# Swap by swap: a nanobody against a terminase small subunit

The target is the terminase small subunit from an Alphaproteobacteria bacterium.

Target sequence: MTDAAKNNQEIDQELDALATIIKRAERDLADDKMLTIGGLPERTQAVCAKVAEMPVEDGRQYTARLNALISELDTLGKNIASQQQDLLERLTKMDDENPAQNEPEQNGPGQT

Starting nanobody, numbered sequentially along the chain: QVQLVESGGGLVQPGRSLRLSCAASGYFVRFLDMAWYRQAPGKQRELVASIEMFGDADYADSVKGRFTISRDNGKNTVYLQMNSLKPEDTAVYYCNVINLGYWGQGTQVTVSS

Modelled complex:
């Protein structure tokens, strides 16, 4: 196996893995499971860097897949952020509905 | 998510130059297909220049030879060098990530005596 063919195989495998992880994460969000984006942006950047280092003729074959991956990751990140905001709003309403239980901690540690 | 901030616009005389900057956050501009658009009063927004991941650039016919799109990966910034400016280049210029729908707020370029 040539170095170029081995590099293409590694890129194909990583792109497939990332696409699969993102699709599973999208399904998990639809089921109201709590998620973080984790290291997906960094892994996506790494595969983009590998493609960018290829000869142009070889790298262009991945352009459509990379664009799709970046777009789906962007959507995933927006959806995770929305989930986190919804959770924060629910926790704030719980504090308002139980003021006596919350008054001693109004000056407490930063919220997460 | 990607945030875009344009700068470098202003009022200049015909024949002069400006360099617009688009600072990005979220993803690296090195890997994004980026574009400059402009919109003059009463007109539709039009593509001015684009740059793809592998460095190929494309330009509207009205700006070819006068404008150059480039990027600085270290600063995560895309530039539009605008030389030999004409009154018809007067517009709000917007930076855009192609196919993701992110736009900056725009920077005004006015070419007038």
């Amino acid at each position: 196996m040539t170095d170029a063919a081995k590099n293409n195989q590694e890129i194909d495998q990583e792109l497939d893995a990332l696409a699969t992880i993102i699709k599973r994460a999208e399904r998990d969000l639809a089921d109201d499971k709590m998620l973080t984006i984790g290291g997906l942006p960094e892994r996506t950047q790494a595969v983009c860097a590998k493609v960018a280092e290829m000869p142009v003729e070889d790298g262009r074959q991945y352009t459509a897949r990379l664009n799709a991956l970046i777009s789906e990751l962007d959507t995933l990140g927006k959806n995770i952020a929305s989930q986190q905001q919804d959770l924060l709003e629910r926790l704030t309403k719980m504090d308002d509905e139980n003021p006596a239980q919350n008054e001693p901690e109004q000056n407490g540690p930063g919220q997460t | 998510q990607v945030q875009l901030v344009e700068s470098g616009g202003g009022l200049v005389q015909p024949g002069r130059s400006l360099r617009l900057s688009c600072a990005a956050s979220g993803y690296f501009v090195r890997f994004l297909d980026m574009a400059w658009y402009r919109q003059a009063p009463g007109k539709q927004r039009e593509l001015v220049a684009s740059i793809e991941m592998f460095g190929d650039a494309d330009y509207a016919d009205s700006v070819k030879g006068r404008f150059t799109i480039s990027r600085d990966n270290g600063k995560n910034t895309v530039y539009l060098q605008m030389n030999s400016l004409k009154p018809e280049d007067t517009a709000v210029y917007y930076c855009n990530v192609i196919n993701l729908g992110y736009w900056g707020q725009g920077t005004q370029v006015t070419v007038s005596s």

All structures and binding outcomes here are computer predictions rather than measurements.

## Trial 1: Asp56→Gly

Asp56, in the binder's CDR2, forms a salt bridge with the target's Arg60. For the Asp56→Gly variant, binding probably deteriorates relative to the starting design, which remains the current lead. The variant cannot be placed reliably on the target. Glycine has no charge to offer the arginine and makes the loop more flexible, and either could contribute.

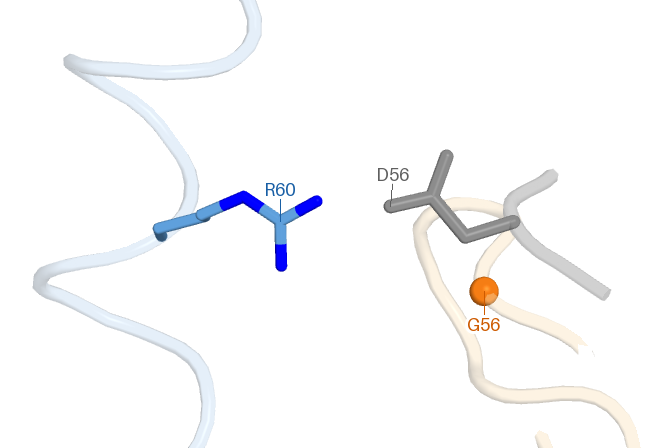
Asp56→Gly beside target Arg60, with the old side chain in gray, the new one in orange and target residues in blue. Here and below, any dashes link polar atoms that lie close in one sampled model; the text goes by what most predictions agree on, which may be fewer bonds.

## Trial 2: Tyr27→Leu

The binder's Tyr27, in CDR1, rests against target Ile70 and Leu73. Putting leucine here is predicted to disfavor binding, and no dependable pose emerges. Leucine looks like a natural partner for two aliphatic residues, but it may lack the reach and broad face of tyrosine.

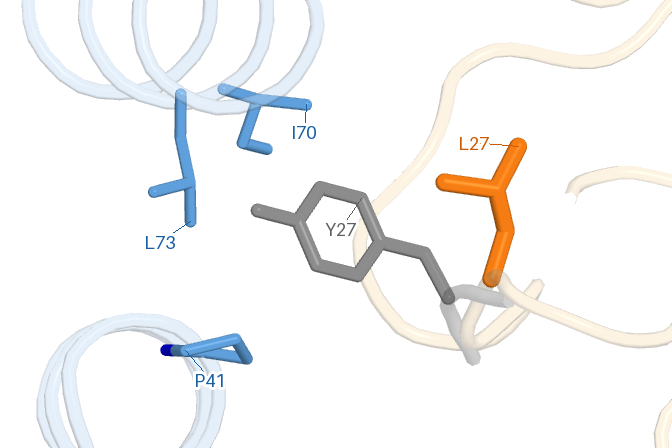
Tyr27→Leu with target Pro41, Ile70 and Leu73.

## Trial 3: Phe54→Ile

Phe54 in CDR2 lies across the target's Val51, Ala52, Val56, Gly59 and Arg60. After Phe54→Ile, the binder is expected to hold on more loosely than the current lead does. Its position on the target becomes uncertain. A short, branched side chain presumably cannot cover this wide, mostly nonpolar patch as a flat ring can.

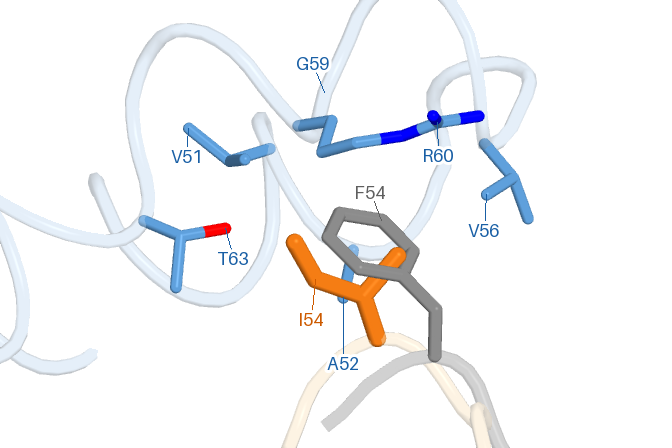
Phe54→Ile among target Val51, Ala52, Val56, Gly59, Arg60 and Thr63.

## Trial 4: Tyr102→Leu

In CDR3, Tyr102 hydrogen-bonds to target Asp74 and leans on both Asp74 and Lys78. The modelled complex bearing Tyr102→Leu is likely looser than with the current lead. There is no trustworthy pose to inspect, but leucine cannot hydrogen-bond through its side chain, which plausibly makes it a poor neighbor for two charged residues.

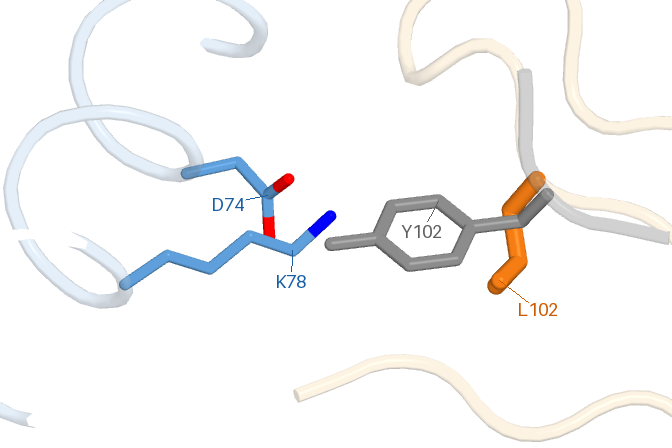
Tyr102→Leu next to target Asp74 and Lys78.

## Trial 5: Phe31→Trp

Phe31 in CDR1 sits against Gln45, Cys48 and Ala49 on a target helix. For the tryptophan variant, computed binding weakens, and the docking is left unresolved. The swap preserves aromatic character, so the trouble may be that the larger double ring does not fit so close to the helix.

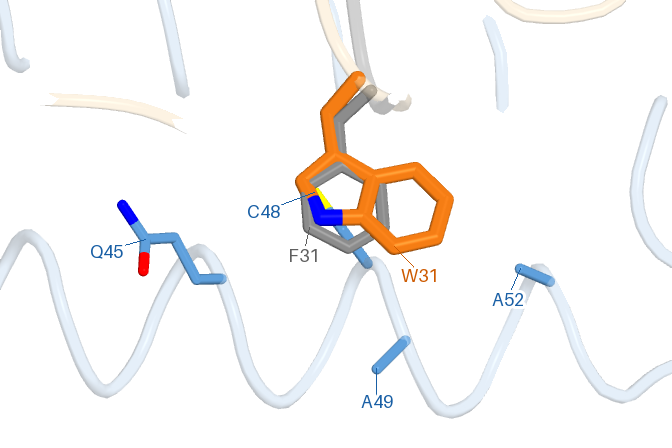
Phe31→Trp with target Gln45, Cys48, Ala49 and Ala52.

## Trial 6: Tyr102→His

This swap replaces the binder tyrosine that meets target Asp74 and Lys78 with a smaller polar ring. Histidine at this position is predicted to work against binding, with no well-defined complex. It can hydrogen-bond but is shorter than tyrosine. Taken with the leucine result, this suggests the site needs a polar group held at the right distance.

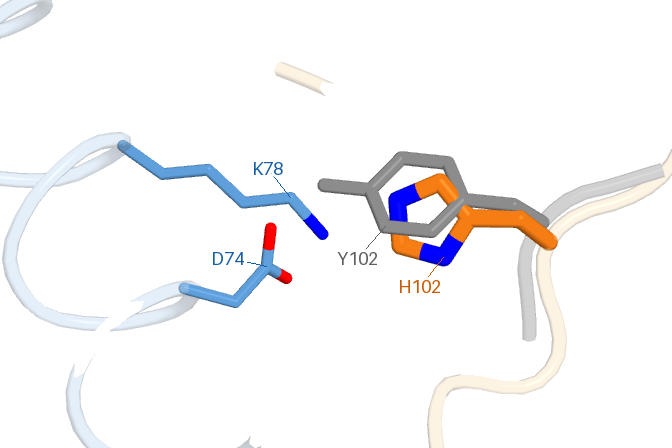
Tyr102→His beside target Asp74 and Lys78.

## Trial 7: Phe31→Asp

Here an acid replaces the binder ring that touches target Gln45, Cys48 and Ala49. After Phe31→Asp, the modelled grip is looser than the current lead's, and the binder finds no convincing placement. Aspartate gives up most of the nonpolar surface, and none of those neighbors has a positive charge to compensate.

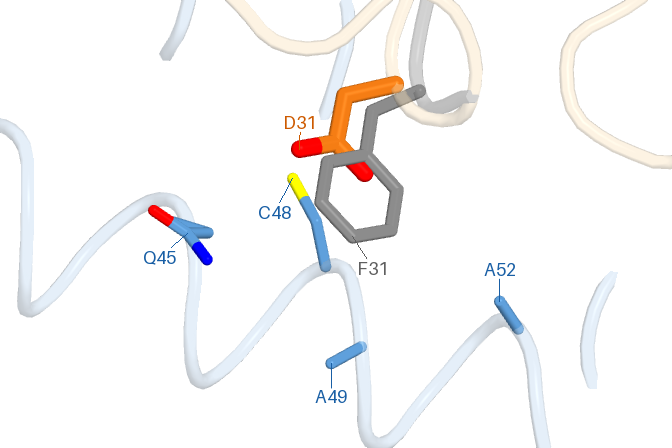
Phe31→Asp near target Gln45, Cys48, Ala49 and Ala52.

## Trial 8: Met53→Leu

Met53 in CDR2 contacts the target's Val51, Ala52 and Leu66. The complex with Met53→Leu is predicted to be tighter, and this variant becomes the current lead.

Leu53 itself touches only Ala52, but contacts appear elsewhere: binder Phe28 reaches target Pro41, binder Phe54 reaches target Thr63, and binder Asp33 hydrogen-bonds to target Asn67. The more compact leucine may let the surrounding loops settle better. A residue can lose contacts of its own while the interface as a whole gains.

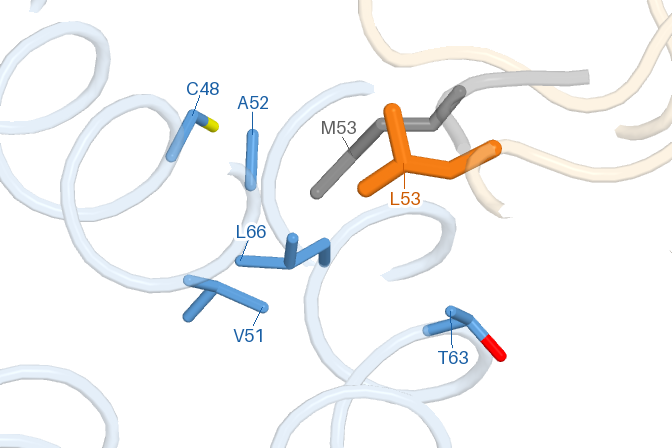
Met53→Leu with target Cys48, Val51, Ala52, Thr63 and Leu66.

## Trial 9: Asp56→Gly with Leu53 in place

In the current lead, binder Asp56 still pairs with target Arg60. For the Asp56→Gly variant on this background, predicted binding deteriorates sharply, again without a reliable pose. The contacts gained with Leu53 apparently cannot stand in for what the aspartate supplies, most likely its salt bridge.

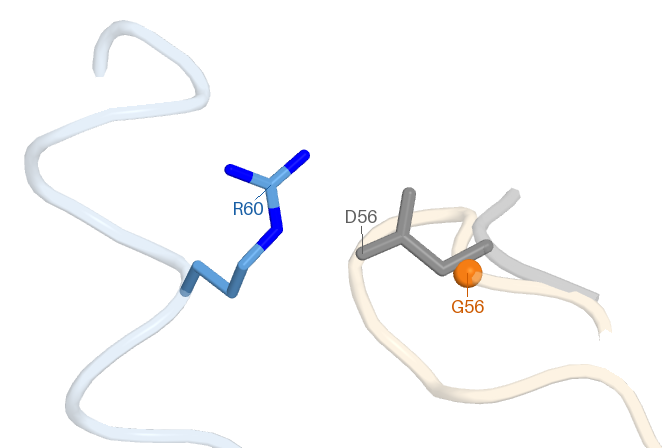
Asp56→Gly beside target Arg60.

## Trial 10: Asp33→Leu

Asp33 in CDR1 lies against target Asn67 and hydrogen-bonds to it, with both side-chain and backbone bonding involved. Leucine here disfavors binding in the prediction, so Asp33 stays. Leu33 only grazes Asn67, and the hydrogen bonds are gone. The target's amide seems to need a polar partner that a hydrocarbon of similar size cannot imitate.

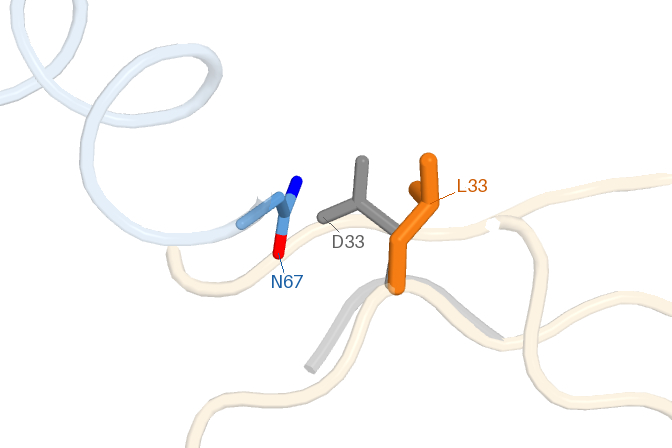
Asp33→Leu next to target Asn67.

## Trial 11: Leu32→Phe

Leu32 in CDR1 makes a nonpolar contact with target Ile70. After Leu32→Phe, the binder is expected to hold on much more loosely than the current lead does. No credible arrangement is found for the pair. Both side chains are hydrophobic, so shape is the likely issue, with the rigid ring perhaps crowding the helix.

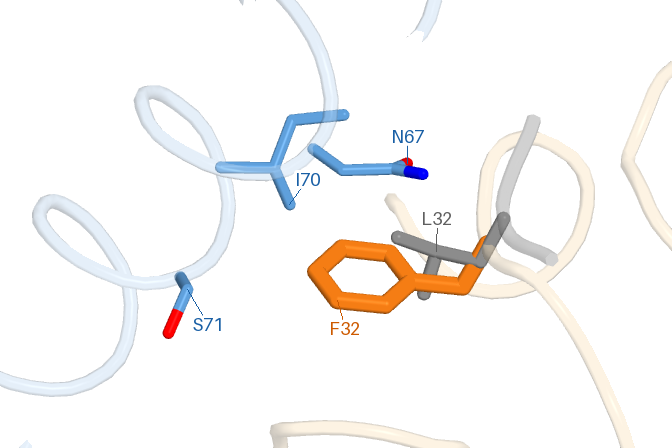
Leu32→Phe with target Asn67, Ile70 and Ser71.

## Trial 12: Leu100→Val

Leu100 in CDR3 nestles against target Ile70, Ser71 and Asp74. The computed complex bearing Leu100→Val is likely far looser than with the current lead, and its geometry is uncertain. Valine is a carbon shorter and branches next to the backbone, so it may fall short of the helix or disturb the loop.

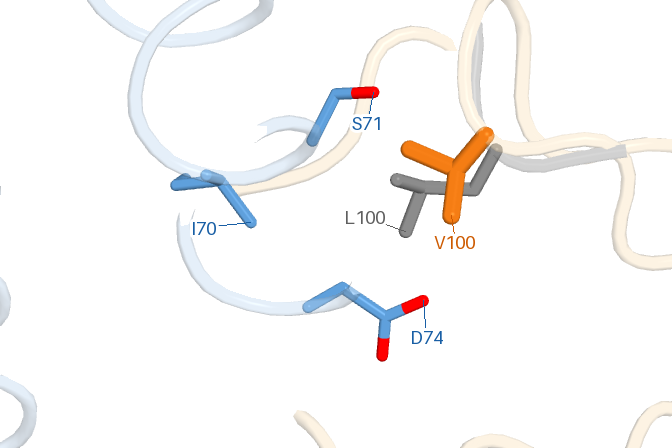
Leu100→Val beside target Ile70, Ser71 and Asp74.

## Trial 13: Tyr27→Phe

In the current lead, binder Tyr27 touches target Pro41 and Gln45, a shift from its starting neighbors. For the Tyr27→Phe variant, modelled binding drops steeply and the pose is no longer dependable. Only a hydroxyl has been removed, and it had no identified hydrogen bond to the target, so the contacts do not explain this result.

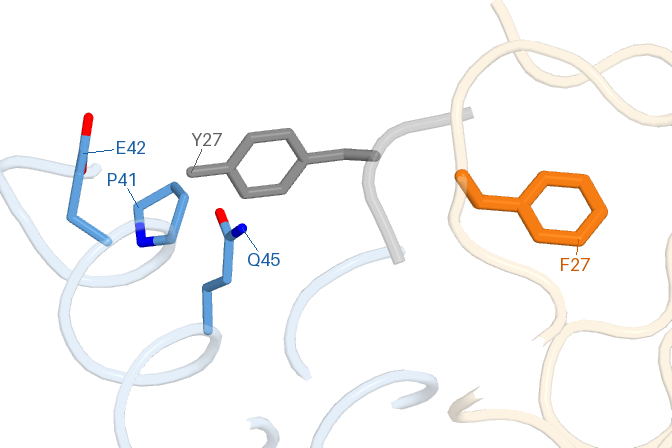
Tyr27→Phe near target Pro41, Glu42 and Gln45.

## Trial 14: Asn99→Ala

Asn99 in CDR3 engages the target through a backbone hydrogen bond to Ser71. Alanine at this position is predicted to favor binding strongly. The variant, carrying both Leu53 and Ala99, becomes the current lead.

Ala99 keeps the backbone bond and adds a contact with target Asn67, while binder Tyr102 gives up its packing against target Asp74. The asparagine's amide may have been taking up room without a useful partner, whereas a methyl group can fit snugly against the helix.

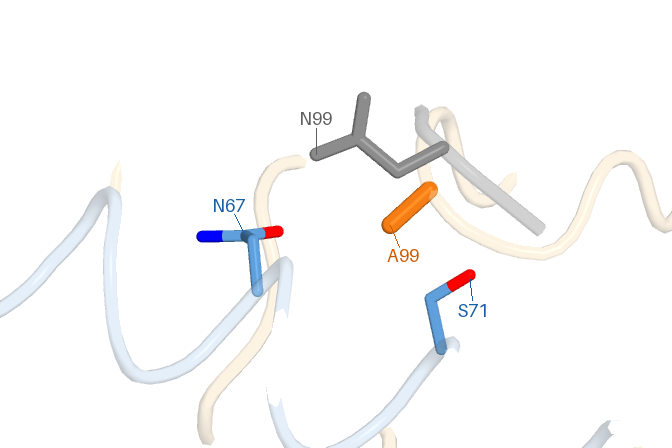
Asn99→Ala with target Asn67 and Ser71.

## Trial 15: Phe31→Lys

Binder Phe31 now covers target Cys48, Ala49 and Ala52. After Phe31→Lys, the predicted hold is far looser than the current lead's, with no clear docking position. A flexible chain with a charged tip is probably a poor substitute for a ring on these small, nonpolar residues.

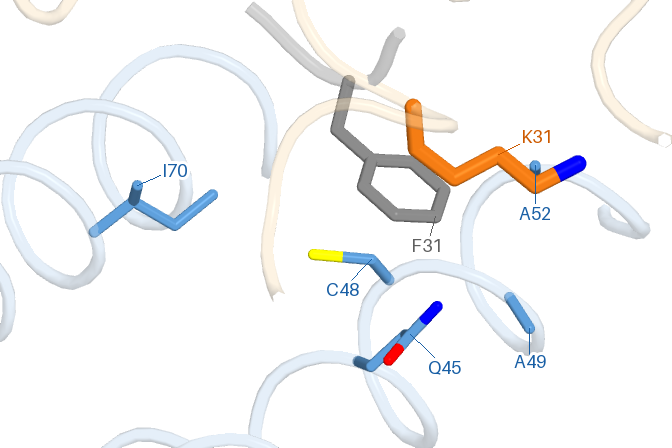
Phe31→Lys among target Gln45, Cys48, Ala49, Ala52 and Ile70.

## Trial 16: Phe28→Leu

Phe28 in CDR1 spans two stretches of target helix, touching Pro41, Thr44 and Gln45 on one and Ile70 and Leu73 on the other. The complex bearing Phe28→Leu is expected to be much looser, and it cannot be modelled with confidence. Leucine retains the hydrophobicity but may be too small to bridge both sides.

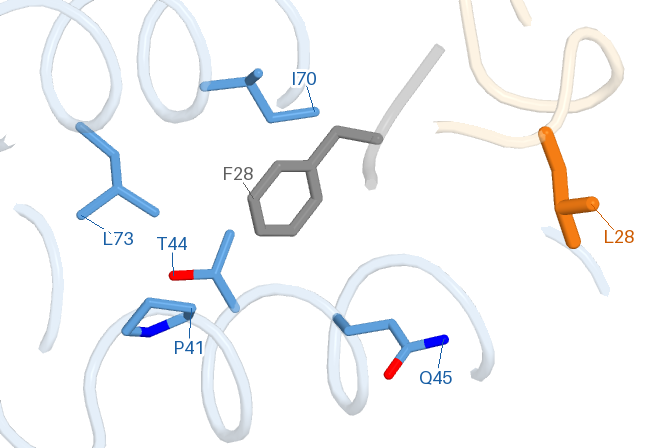
Phe28→Leu with target Pro41, Thr44, Gln45, Ile70 and Leu73.

## Trial 17: Leu32→Glu

In the current lead, binder Leu32 contacts target Asn67 and Ile70. For the Leu32→Glu variant, computed binding deteriorates greatly. The binder adopts a different pose, in which Glu32 has no consistent target partner. Burying a charge against Ile70 would likely be costly. With the phenylalanine result, this points to a site that is selective about both polarity and size.

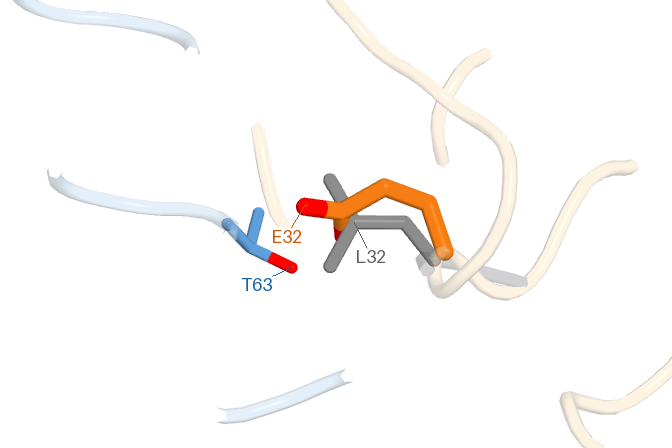
Leu32→Glu shown with target Thr63.

## Trial 18: Phe31→Ser

This swap puts a small, uncharged residue in place of the binder ring over target Cys48, Ala49 and Ala52. Serine is predicted to disfavor binding heavily, and the binder's placement is unresolved. Since no charge is introduced, losing the ring's nonpolar coverage may be damaging enough by itself.

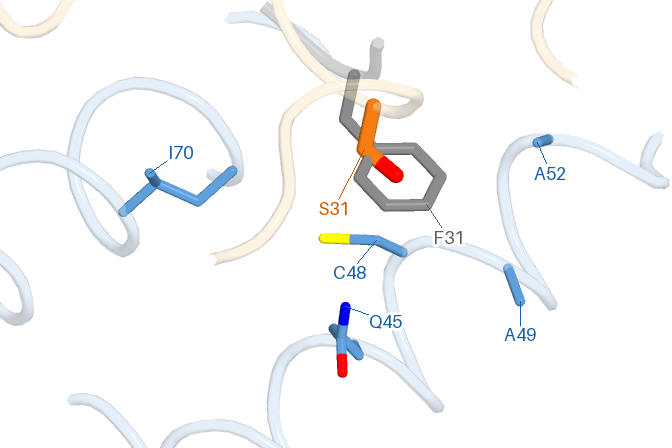
Phe31→Ser near target Gln45, Cys48, Ala49, Ala52 and Ile70.

## Trial 19: Phe31→Asp with Leu53 and Ala99 in place

Aspartate again replaces binder Phe31, whose target neighbors are now Cys48, Ala49 and Ala52. After this swap, the binder is expected to hold on far more loosely than the current lead does, and no reliable pose results. Larger, smaller and charged replacements have all fared worse, suggesting that this patch suits a nonpolar ring of just phenylalanine's size.

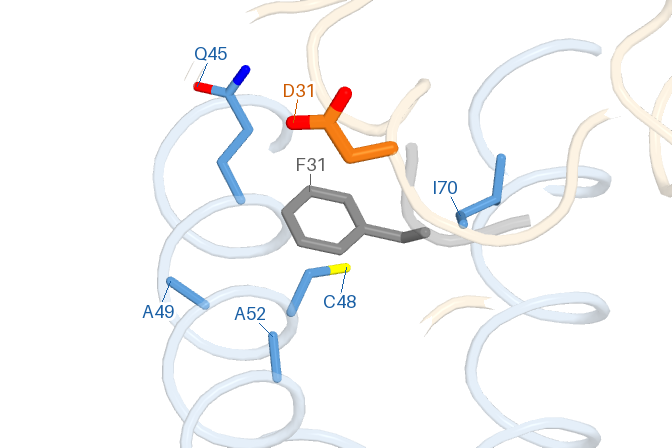
Phe31→Asp with target Gln45, Cys48, Ala49, Ala52 and Ile70.

## The resulting design

The best design overall carries Met53→Leu and Asn99→Ala. It is predicted to bind far better than the starting nanobody, though the modelled interface is only moderately certain.

Final sequence: QVQLVESGGGLVQPGRSLRLSCAASGYFVRFLDMAWYRQAPGKQRELVASIELFGDADYADSVKGRFTISRDNGKNTVYLQMNSLKPEDTAVYYCNVIALGYWGQGTQVTVSS

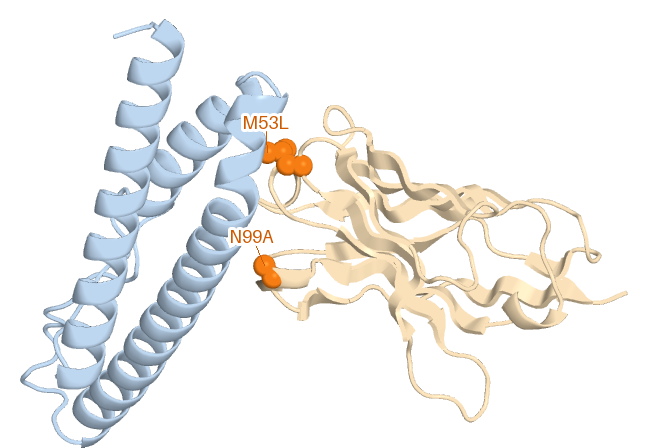
The whole final complex, with the target in pale blue, the binder in pale orange and the side chains of Leu53 and Ala99 as orange spheres.

## What this target wants from a binder

The predictions favor well-fitted aromatic rings on the target's helical surface. Binder Phe28 bridges the target's Pro41 and Ile70 regions, Phe31 covers target Cys48, Ala49 and Ala52, and Phe54 spreads over the patch from target Val51 to Thr63. Binder Tyr27, beside target Pro41, is preferred over leucine and phenylalanine, although the role of its hydroxyl is unclear.

Around target Ile70, the predictions favor leucine at binder positions 32 and 100. They also favor matched polar partners: binder Asp56 for target Arg60, binder Asp33 for target Asn67, and binder Tyr102 for hydrogen bonds to target Asp74 and Lys78.

Both predicted gains come from compact, nonpolar side chains: binder Leu53 against target Ala52, and binder Ala99 against target Asn67, with its backbone bond to Ser71 intact. The predictions argue against shrinking the contacting aromatics or Leu100, adding bulk or charge at binder positions 31 and 32, and removing the polar partners.